Client: The target is a PadR family transcriptional regulator from Spirochaetales, possibly just one domain of it: MGAFQHGHHAQAFILLALTEGPSYGVKLHERIEKKIPGNKLDRPFLYRTLNRLEREGKVNLHLDDSQSGPVRKYYSLTERGWNELAEFEKDIRFRVKTLSFFLDEYGRIMKGK

The starting design is a 63-residue minibinder: GTEELEKILRSLIRKAKRIEASENFDELLYLKTLDEAFEVAEILAERKGEDENDYFDKIYAEQ

Folding the sequences together gives this model.
Amino acid sequence: MGAFQHGHHAQAFILLALTEGPSYGVKLHERIEKKIPGNKLDRPFLYRTLNRLEREGKVNLHLDDSQSGPVRKYYSLTERGWNELAEFEKDIRFRVKTLSFFLDEYGRIMKGK
Amino acid sequence: GTEELEKILRSLIRKAKRIEASENFDELLYLKTLDEAFEVAEILAERKGEDENDYFDKIYAEQ
Repeated sequence: MGAFQHGHHAQAFILLALTEGPSYGVKLHERIEKKIPGNKLDRPFLYRTLNRLEREGKVNLHLDDSQSGPVRKYYSLTERGWNELAEFEKDIRFRVKTLSFFLDEYGRIMKGK
Repeated sequence: GTEELEKILRSLIRKAKRIEASENFDELLYLKTLDEAFEVAEILAERKGEDENDYFDKIYAEQ
């Protein structure tokens, strides 16, 4: 269960959550935790990943000073970010196929007992 | 030294956790505090021959 936060696919869910539109980090964290069952998203991991994605040109950082109070950061997907998400979709689809094979074999074996 | 950097890292992590727990979560201050912690963790991890993220996560869990 903890592998989500440190695995290659964990950042895929961050990119996926940004497809719903630009988001503050705090709202993005809430969005991911509400929508992905059984997962707790580590905030340092989220922000570390967002920093890396911004450096790689996969997300944009925008400053919002339209509210009274502290300036806030918005994150949004770039074209490169959308392309990366599409690559994750292919990889995840393959892994679902592989894991489904395992479950099918286990079921077949246990019925023969 | 290394021992002093370790104390600094732990202090920055505790500060980040306090900011996160505050009633009026100041996201920019939180990010600034985390960036400082990541920089210290990078130095320590290099000295110890460890992965920076694994090292940070270990210390973070301890606080």

What is the site like?

Consultant: The target offers Gly25, Val26, Arg43, Pro44, Tyr47, Arg48, Asn51 and Arg52 in helices, Arg72, Lys73 and Tyr75 in strands, and Tyr24, Asp42 and Val71 in loops. Every structure here is predicted, and every verdict on binding is computed from those structures rather than measured. The starting design cannot be placed reliably on the target.

Client: What does tyrosine in place of the binder's Phe56, in helix 3, do?

Consultant: The predicted effect is negative. Neither version docks convincingly, so no contacts explain why the added hydroxyl hurts. The starting sequence remains the working design.

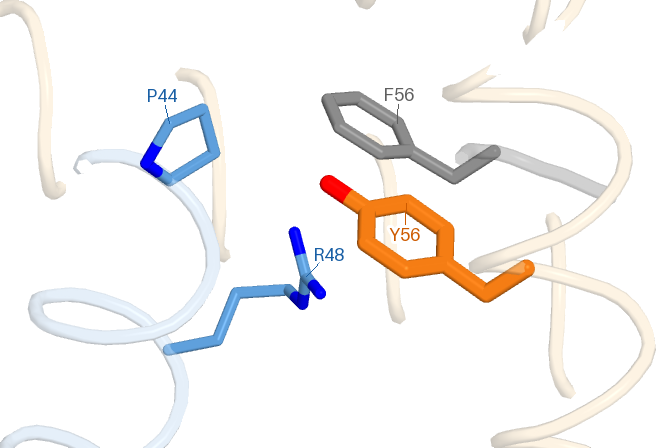
Tyrosine in place of binder Phe56, with the old side chain gray, the new one orange, and target Pro44 and Arg48 blue. Each close-up shows one of several predicted models, with close polar atoms joined by dashes; a bond that most other predictions lack is treated as absent in the text.

Client: And valine in place of Leu31, in the binder's helix 2?

Consultant: That is a predicted gain. The binder now takes up a definite position, with Val31 against the target's Tyr47. Valine may fit beside that ring more comfortably, though there are no reliable leucine contacts to compare. This mutant becomes the working design.

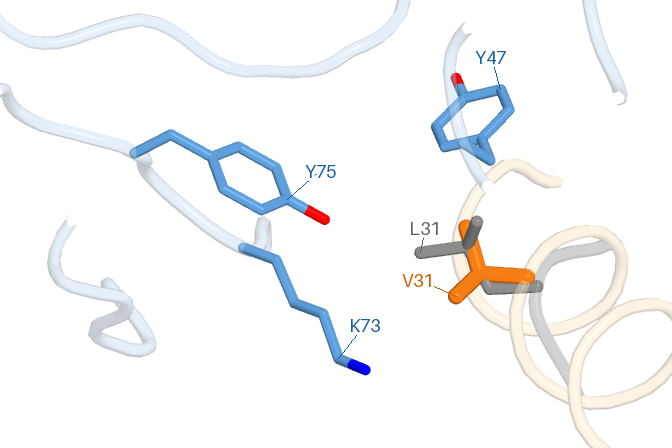
Valine in place of binder Leu31, with target Tyr47, Lys73 and Tyr75.

Client: How about aspartate in place of Glu27, in the same helix?

Consultant: It brings a large predicted loss. Glu27 nestles against the target's Gly25, Val26 and Tyr47, hydrogen bonds to the Gly25 and Val26 backbone and to Tyr47, and forms a salt bridge with Arg72. With aspartate, the docking becomes uncertain. The charge is the same, so the shorter side chain probably cannot reach those partners. Glu27 stays.

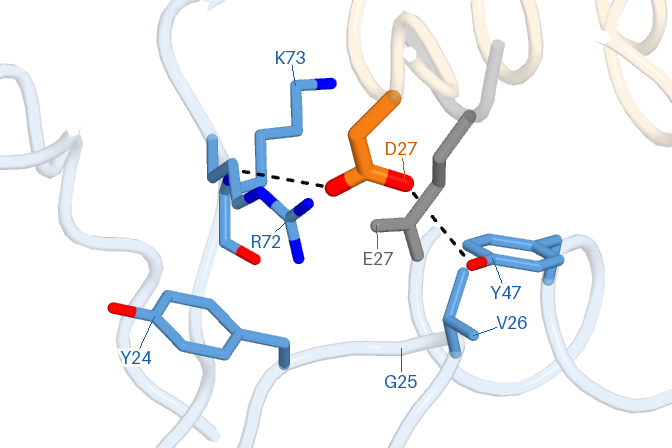
Aspartate in place of binder Glu27, with target Gly25, Val26, Tyr47 and Arg72.

Client: What about arginine in place of Glu20, in the binder's helix 1?

Consultant: The predicted effect is strongly negative. Glu20 lies against the target's Arg43 in a salt bridge, whereas the mutant has no dependable placement. Setting one arginine opposite another likely causes repulsion, and the replacement is dropped.

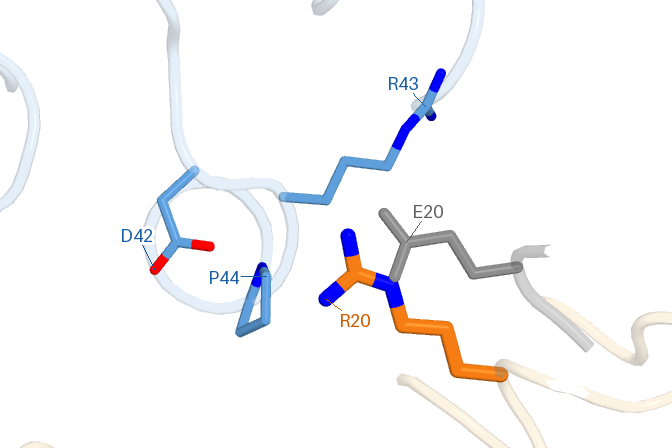
Arginine in place of binder Glu20, with target Asp42, Arg43 and Pro44.

Client: Suppose the binder takes lysine in place of Glu36, in helix 2, together with aspartate in place of Asn53, in helix 3?

Consultant: Together they give a predicted gain. Position 36 makes no lasting contact with the target in either form. Position 53 stays against the target's Arg48, trading a hydrogen bond for a salt bridge, and the binder's Asp57 picks up a hydrogen bond to the target's His6. The new charge pairing is a plausible cause, but neither replacement is tested alone, so neither can take the credit. Both enter the working design.

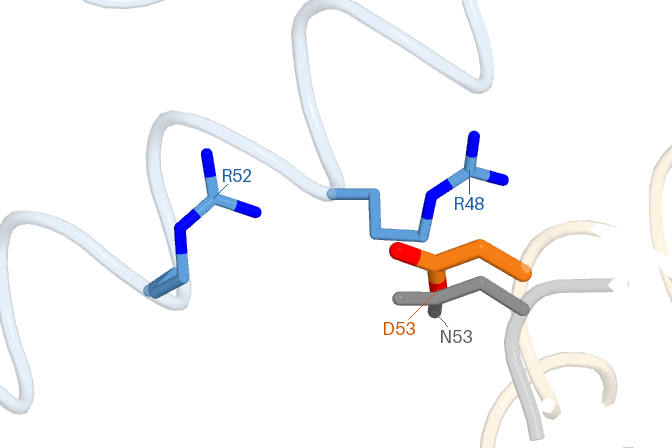
Aspartate in place of binder Asn53, with target Arg48 and Arg52.

Client: What happens with glutamate in place of that Asp57, in helix 3?

Consultant: A predicted loss follows. Glutamate keeps the hydrogen bond to the target's His6 and escapes aspartate's closeness to the like-charged target Asp42, but it gives up a salt bridge with Arg48. That bridge seems to matter more than the repulsion, so aspartate is kept.

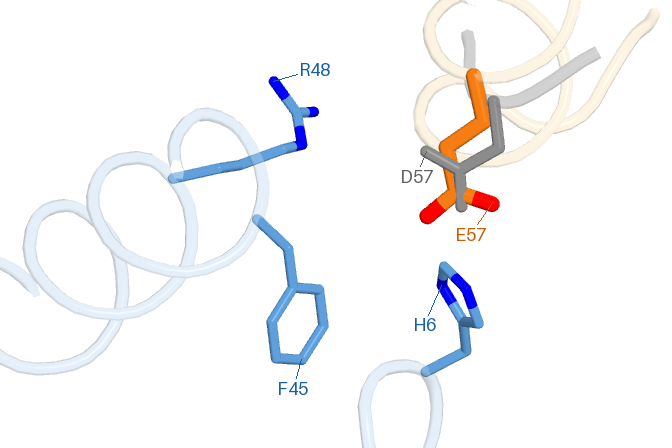
Glutamate in place of binder Asp57, with target His6, Phe45 and Arg48.

Client: And alanine in place of Asp54, also in helix 3?

Consultant: The predicted effect is neutral. Asp54 only grazes the target's His6, and alanine has no persistent contact, so there is apparently little to lose. The working design is unchanged.

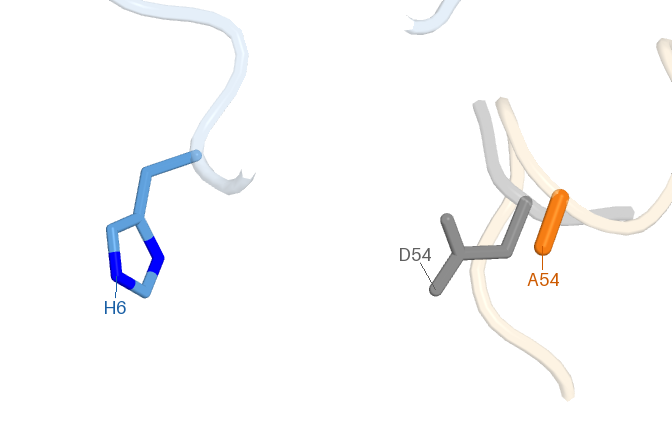
Alanine in place of binder Asp54, with target His6.

Client: How does isoleucine fare in place of Leu28, in the binder's helix 2?

Consultant: The prediction is essentially level. Leucine rests on the target's Val71 and Lys73, while isoleucine shifts to Pro70 and Arg72. This stretch seems to accept either hydrophobic shape, and Leu28 stays.

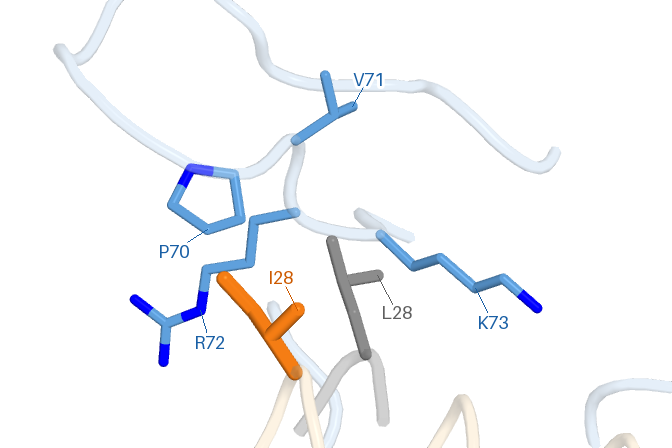
Isoleucine in place of binder Leu28, with target Pro70, Val71, Arg72 and Lys73.

Client: What about phenylalanine in place of Asp35, further along that helix?

Consultant: The predicted loss is large. Asp35 hydrogen bonds to the target's Asn51. Phenylalanine leans on Asn51 and Tyr47 but cannot make that bond, and the binder's Glu27 loses its close fit against the target's Gly25. The bulky ring may both remove a polar pairing and nudge the helix out of position. It is not kept.

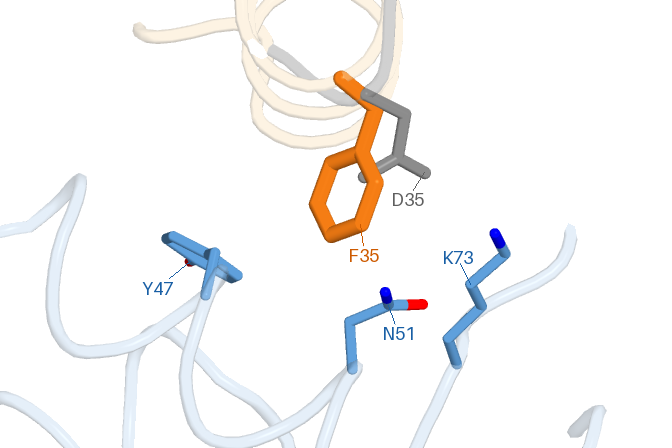
Phenylalanine in place of binder Asp35, with target Tyr47, Asn51 and Lys73.

Client: And glutamine in place of the binder's Val31?

Consultant: Here the predicted effect is positive. Glutamine keeps the contact with the target's Tyr47 and adds a hydrogen bond to Tyr75, although the binder's Asp57 loses its bond to the target's His6. A longer side chain with an amide tip seems to serve both tyrosines. The working design now carries Gln31.

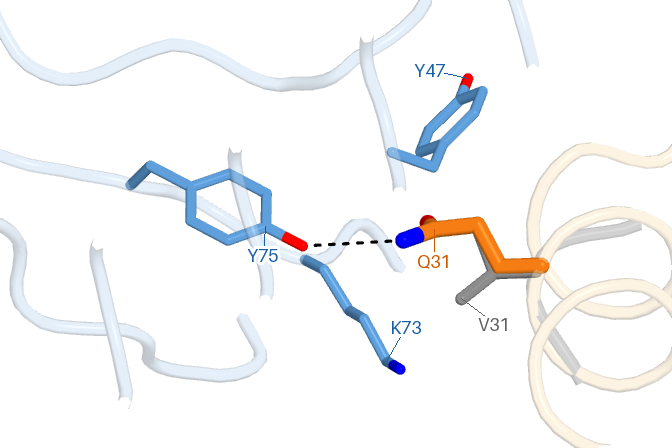
Glutamine in place of binder Val31, with target Tyr47, Lys73 and Tyr75.

Client: What does alanine in place of that Gln31 do?

Consultant: It gives a predicted loss. Alanine still touches the target's Tyr47 but cannot hydrogen bond to Tyr75. Valine also lacks that bond, which supports the idea that it is glutamine's advantage. Gln31 is retained.

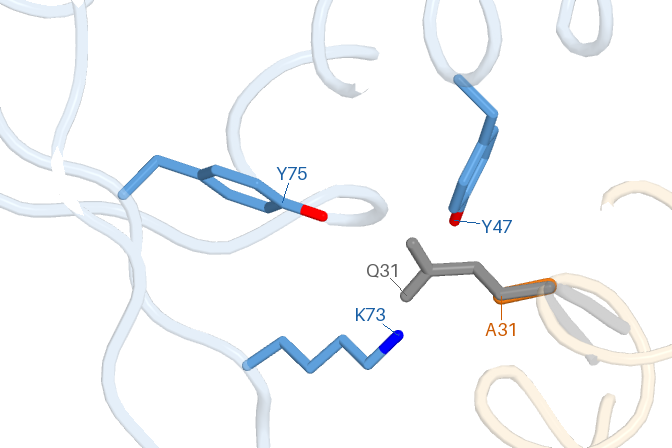
Alanine in place of binder Gln31, with target Tyr47, Lys73 and Tyr75.

Client: How about serine in place of the binder's Glu20?

Consultant: There is no appreciable predicted change. The salt bridge and packing with the target's Arg43 disappear, and serine finds no stable partner. The bridge therefore seems dispensable, suggesting that arginine's cost comes from its own charge or bulk. The working design keeps Glu20.

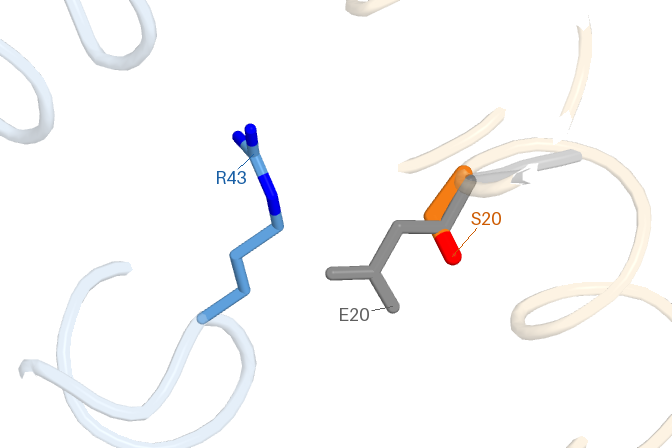
Serine in place of binder Glu20, with target Arg43.

Client: And isoleucine in place of Phe38, in the binder's helix 2?

Consultant: The effect is predicted to be negative. The phenyl ring lies across the target's Pro44 and Arg48, whereas isoleucine reaches only Arg48. The binder's Phe56 gains contact with that arginine, while its Asp53 no longer sits snugly against it. The broad ring probably fills this space better and supports its neighbors, so Phe38 remains.

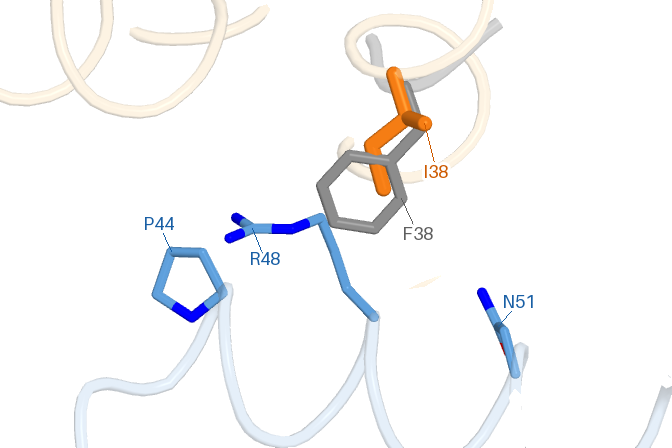
Isoleucine in place of binder Phe38, with target Pro44, Arg48 and Asn51.

Client: What about arginine in place of the binder's Leu28?

Consultant: That comes out as a predicted loss. Arginine holds on to the target's Val71 but leaves Lys73, and a new contact between the binder's Phe38 and the target's Tyr47 does not compensate. Since isoleucine also leaves Lys73 without harm, the likelier problem is positive charge near the target's Arg72 and Lys73. Leucine stays.

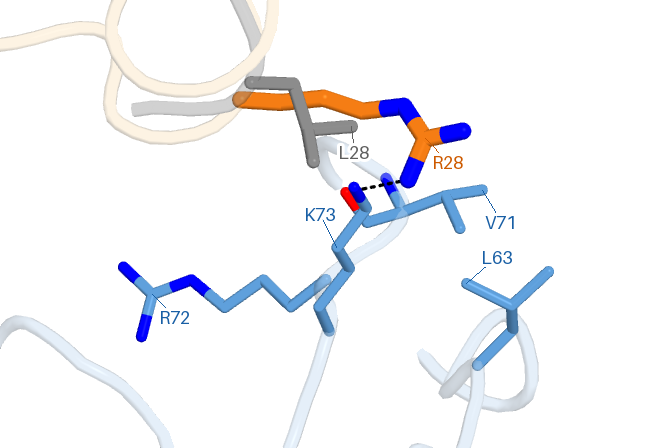
Arginine in place of binder Leu28, with target Val71, Arg72 and Lys73.

Client: And leucine in place of the binder's Glu27?

Consultant: The predicted effect is sharply negative, and the binder no longer settles into a credible position. Leucine can supply neither the hydrogen bonds to the target's Gly25, Val26 and Tyr47 nor the salt bridge with Arg72. Taken with the aspartate mutant, this suggests the position needs both a carboxylate and glutamate's reach. Glu27 is kept.

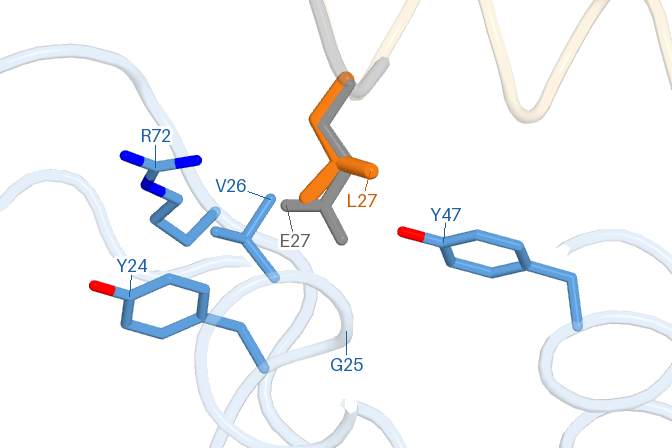
Leucine in place of binder Glu27, laid onto the earlier design's pose, with target Gly25, Val26, Tyr47 and Arg72.

Client: What happens with leucine in place of Tyr60, in the binder's helix 3?

Consultant: The predicted effect is negligible. Both side chains touch the target's Pro44, so a nonpolar surface seems sufficient. The binder's Phe38 slips off Pro44, hinting that this contact alone does not explain the cost of isoleucine at position 38. Tyr60 stays in the working design.

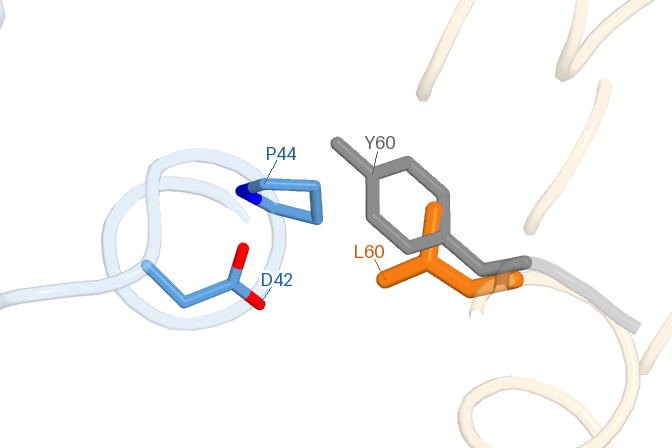
Leucine in place of binder Tyr60, with target Asp42 and Pro44.

Client: And alanine in place of the binder's Glu20?

Consultant: It brings neither a predicted gain nor a loss. Alanine only brushes the target's Arg43 and forms no salt bridge. As with serine, a small neutral residue appears to do as well as glutamate, which is left in place.

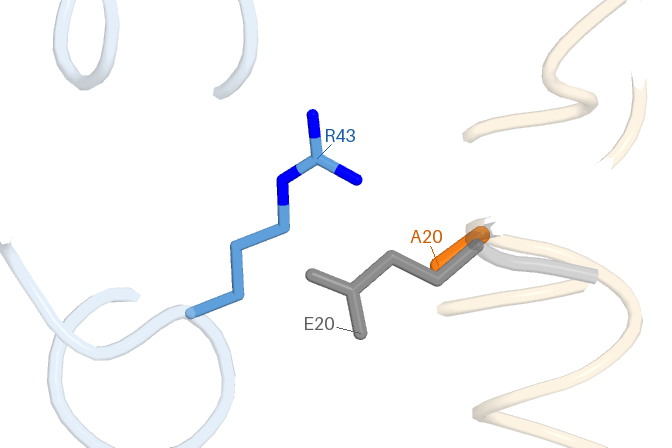
Alanine in place of binder Glu20, with target Arg43.

Client: Which design comes out best overall?

Consultant: It is the one with glutamine in place of Leu31, lysine in place of Glu36 and aspartate in place of Asn53. Its predicted gain over the start is large, and its interface is modelled with confidence. Its sequence is: GTEELEKILRSLIRKAKRIEASENFDELLYQKTLDKAFEVAEILAERKGEDEDDYFDKIYAEQ

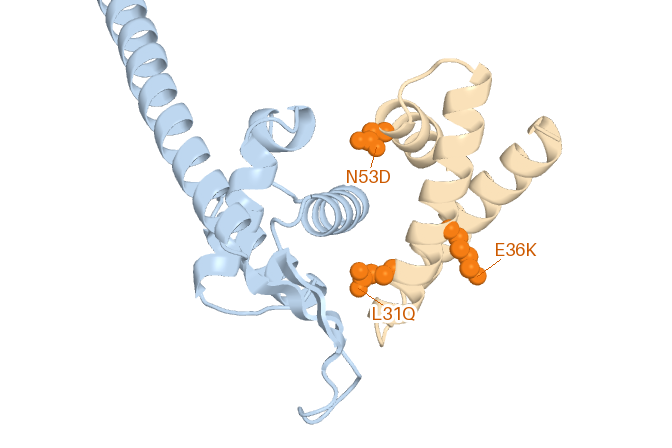
The whole final complex, with the target pale blue, the binder pale orange, and side chains that differ from the start as orange spheres.

Client: So what does this target want from a binder?

Consultant: The predictions favor a helix 2 anchored by Glu27, whose carboxylate reaches the target's Gly25 and Val26 backbone, Tyr47 and Arg72. Along that helix, they favor leucine or isoleucine at 28, glutamine at 31 to engage the target's Tyr47 and Tyr75, aspartate at 35 for its Asn51, and phenylalanine at 38 over its Pro44 and Arg48. The binder's Phe25, Tyr30 and Leu34 add packing, though no mutant tests them.

In helix 3, the favored design sets Asp57 against the target's Arg48, and Asp53, which arrives only together with Lys36, against the target's Arg48 and Arg52. Binder Phe56 and Tyr60 cover the target's Pro44, with leucine equally acceptable at 60. Binder positions 20 and 54 tolerate small neutral residues.

The predictions argue against arginine at binder positions 20 and 28, where it faces the target's own positive charges, and against a bulky ring at 35, alanine at 31 or isoleucine at 38. They also disfavor removing the carboxylate at 27, and even swapping one acid for the other at 27 or 57, where length appears to matter as well as charge.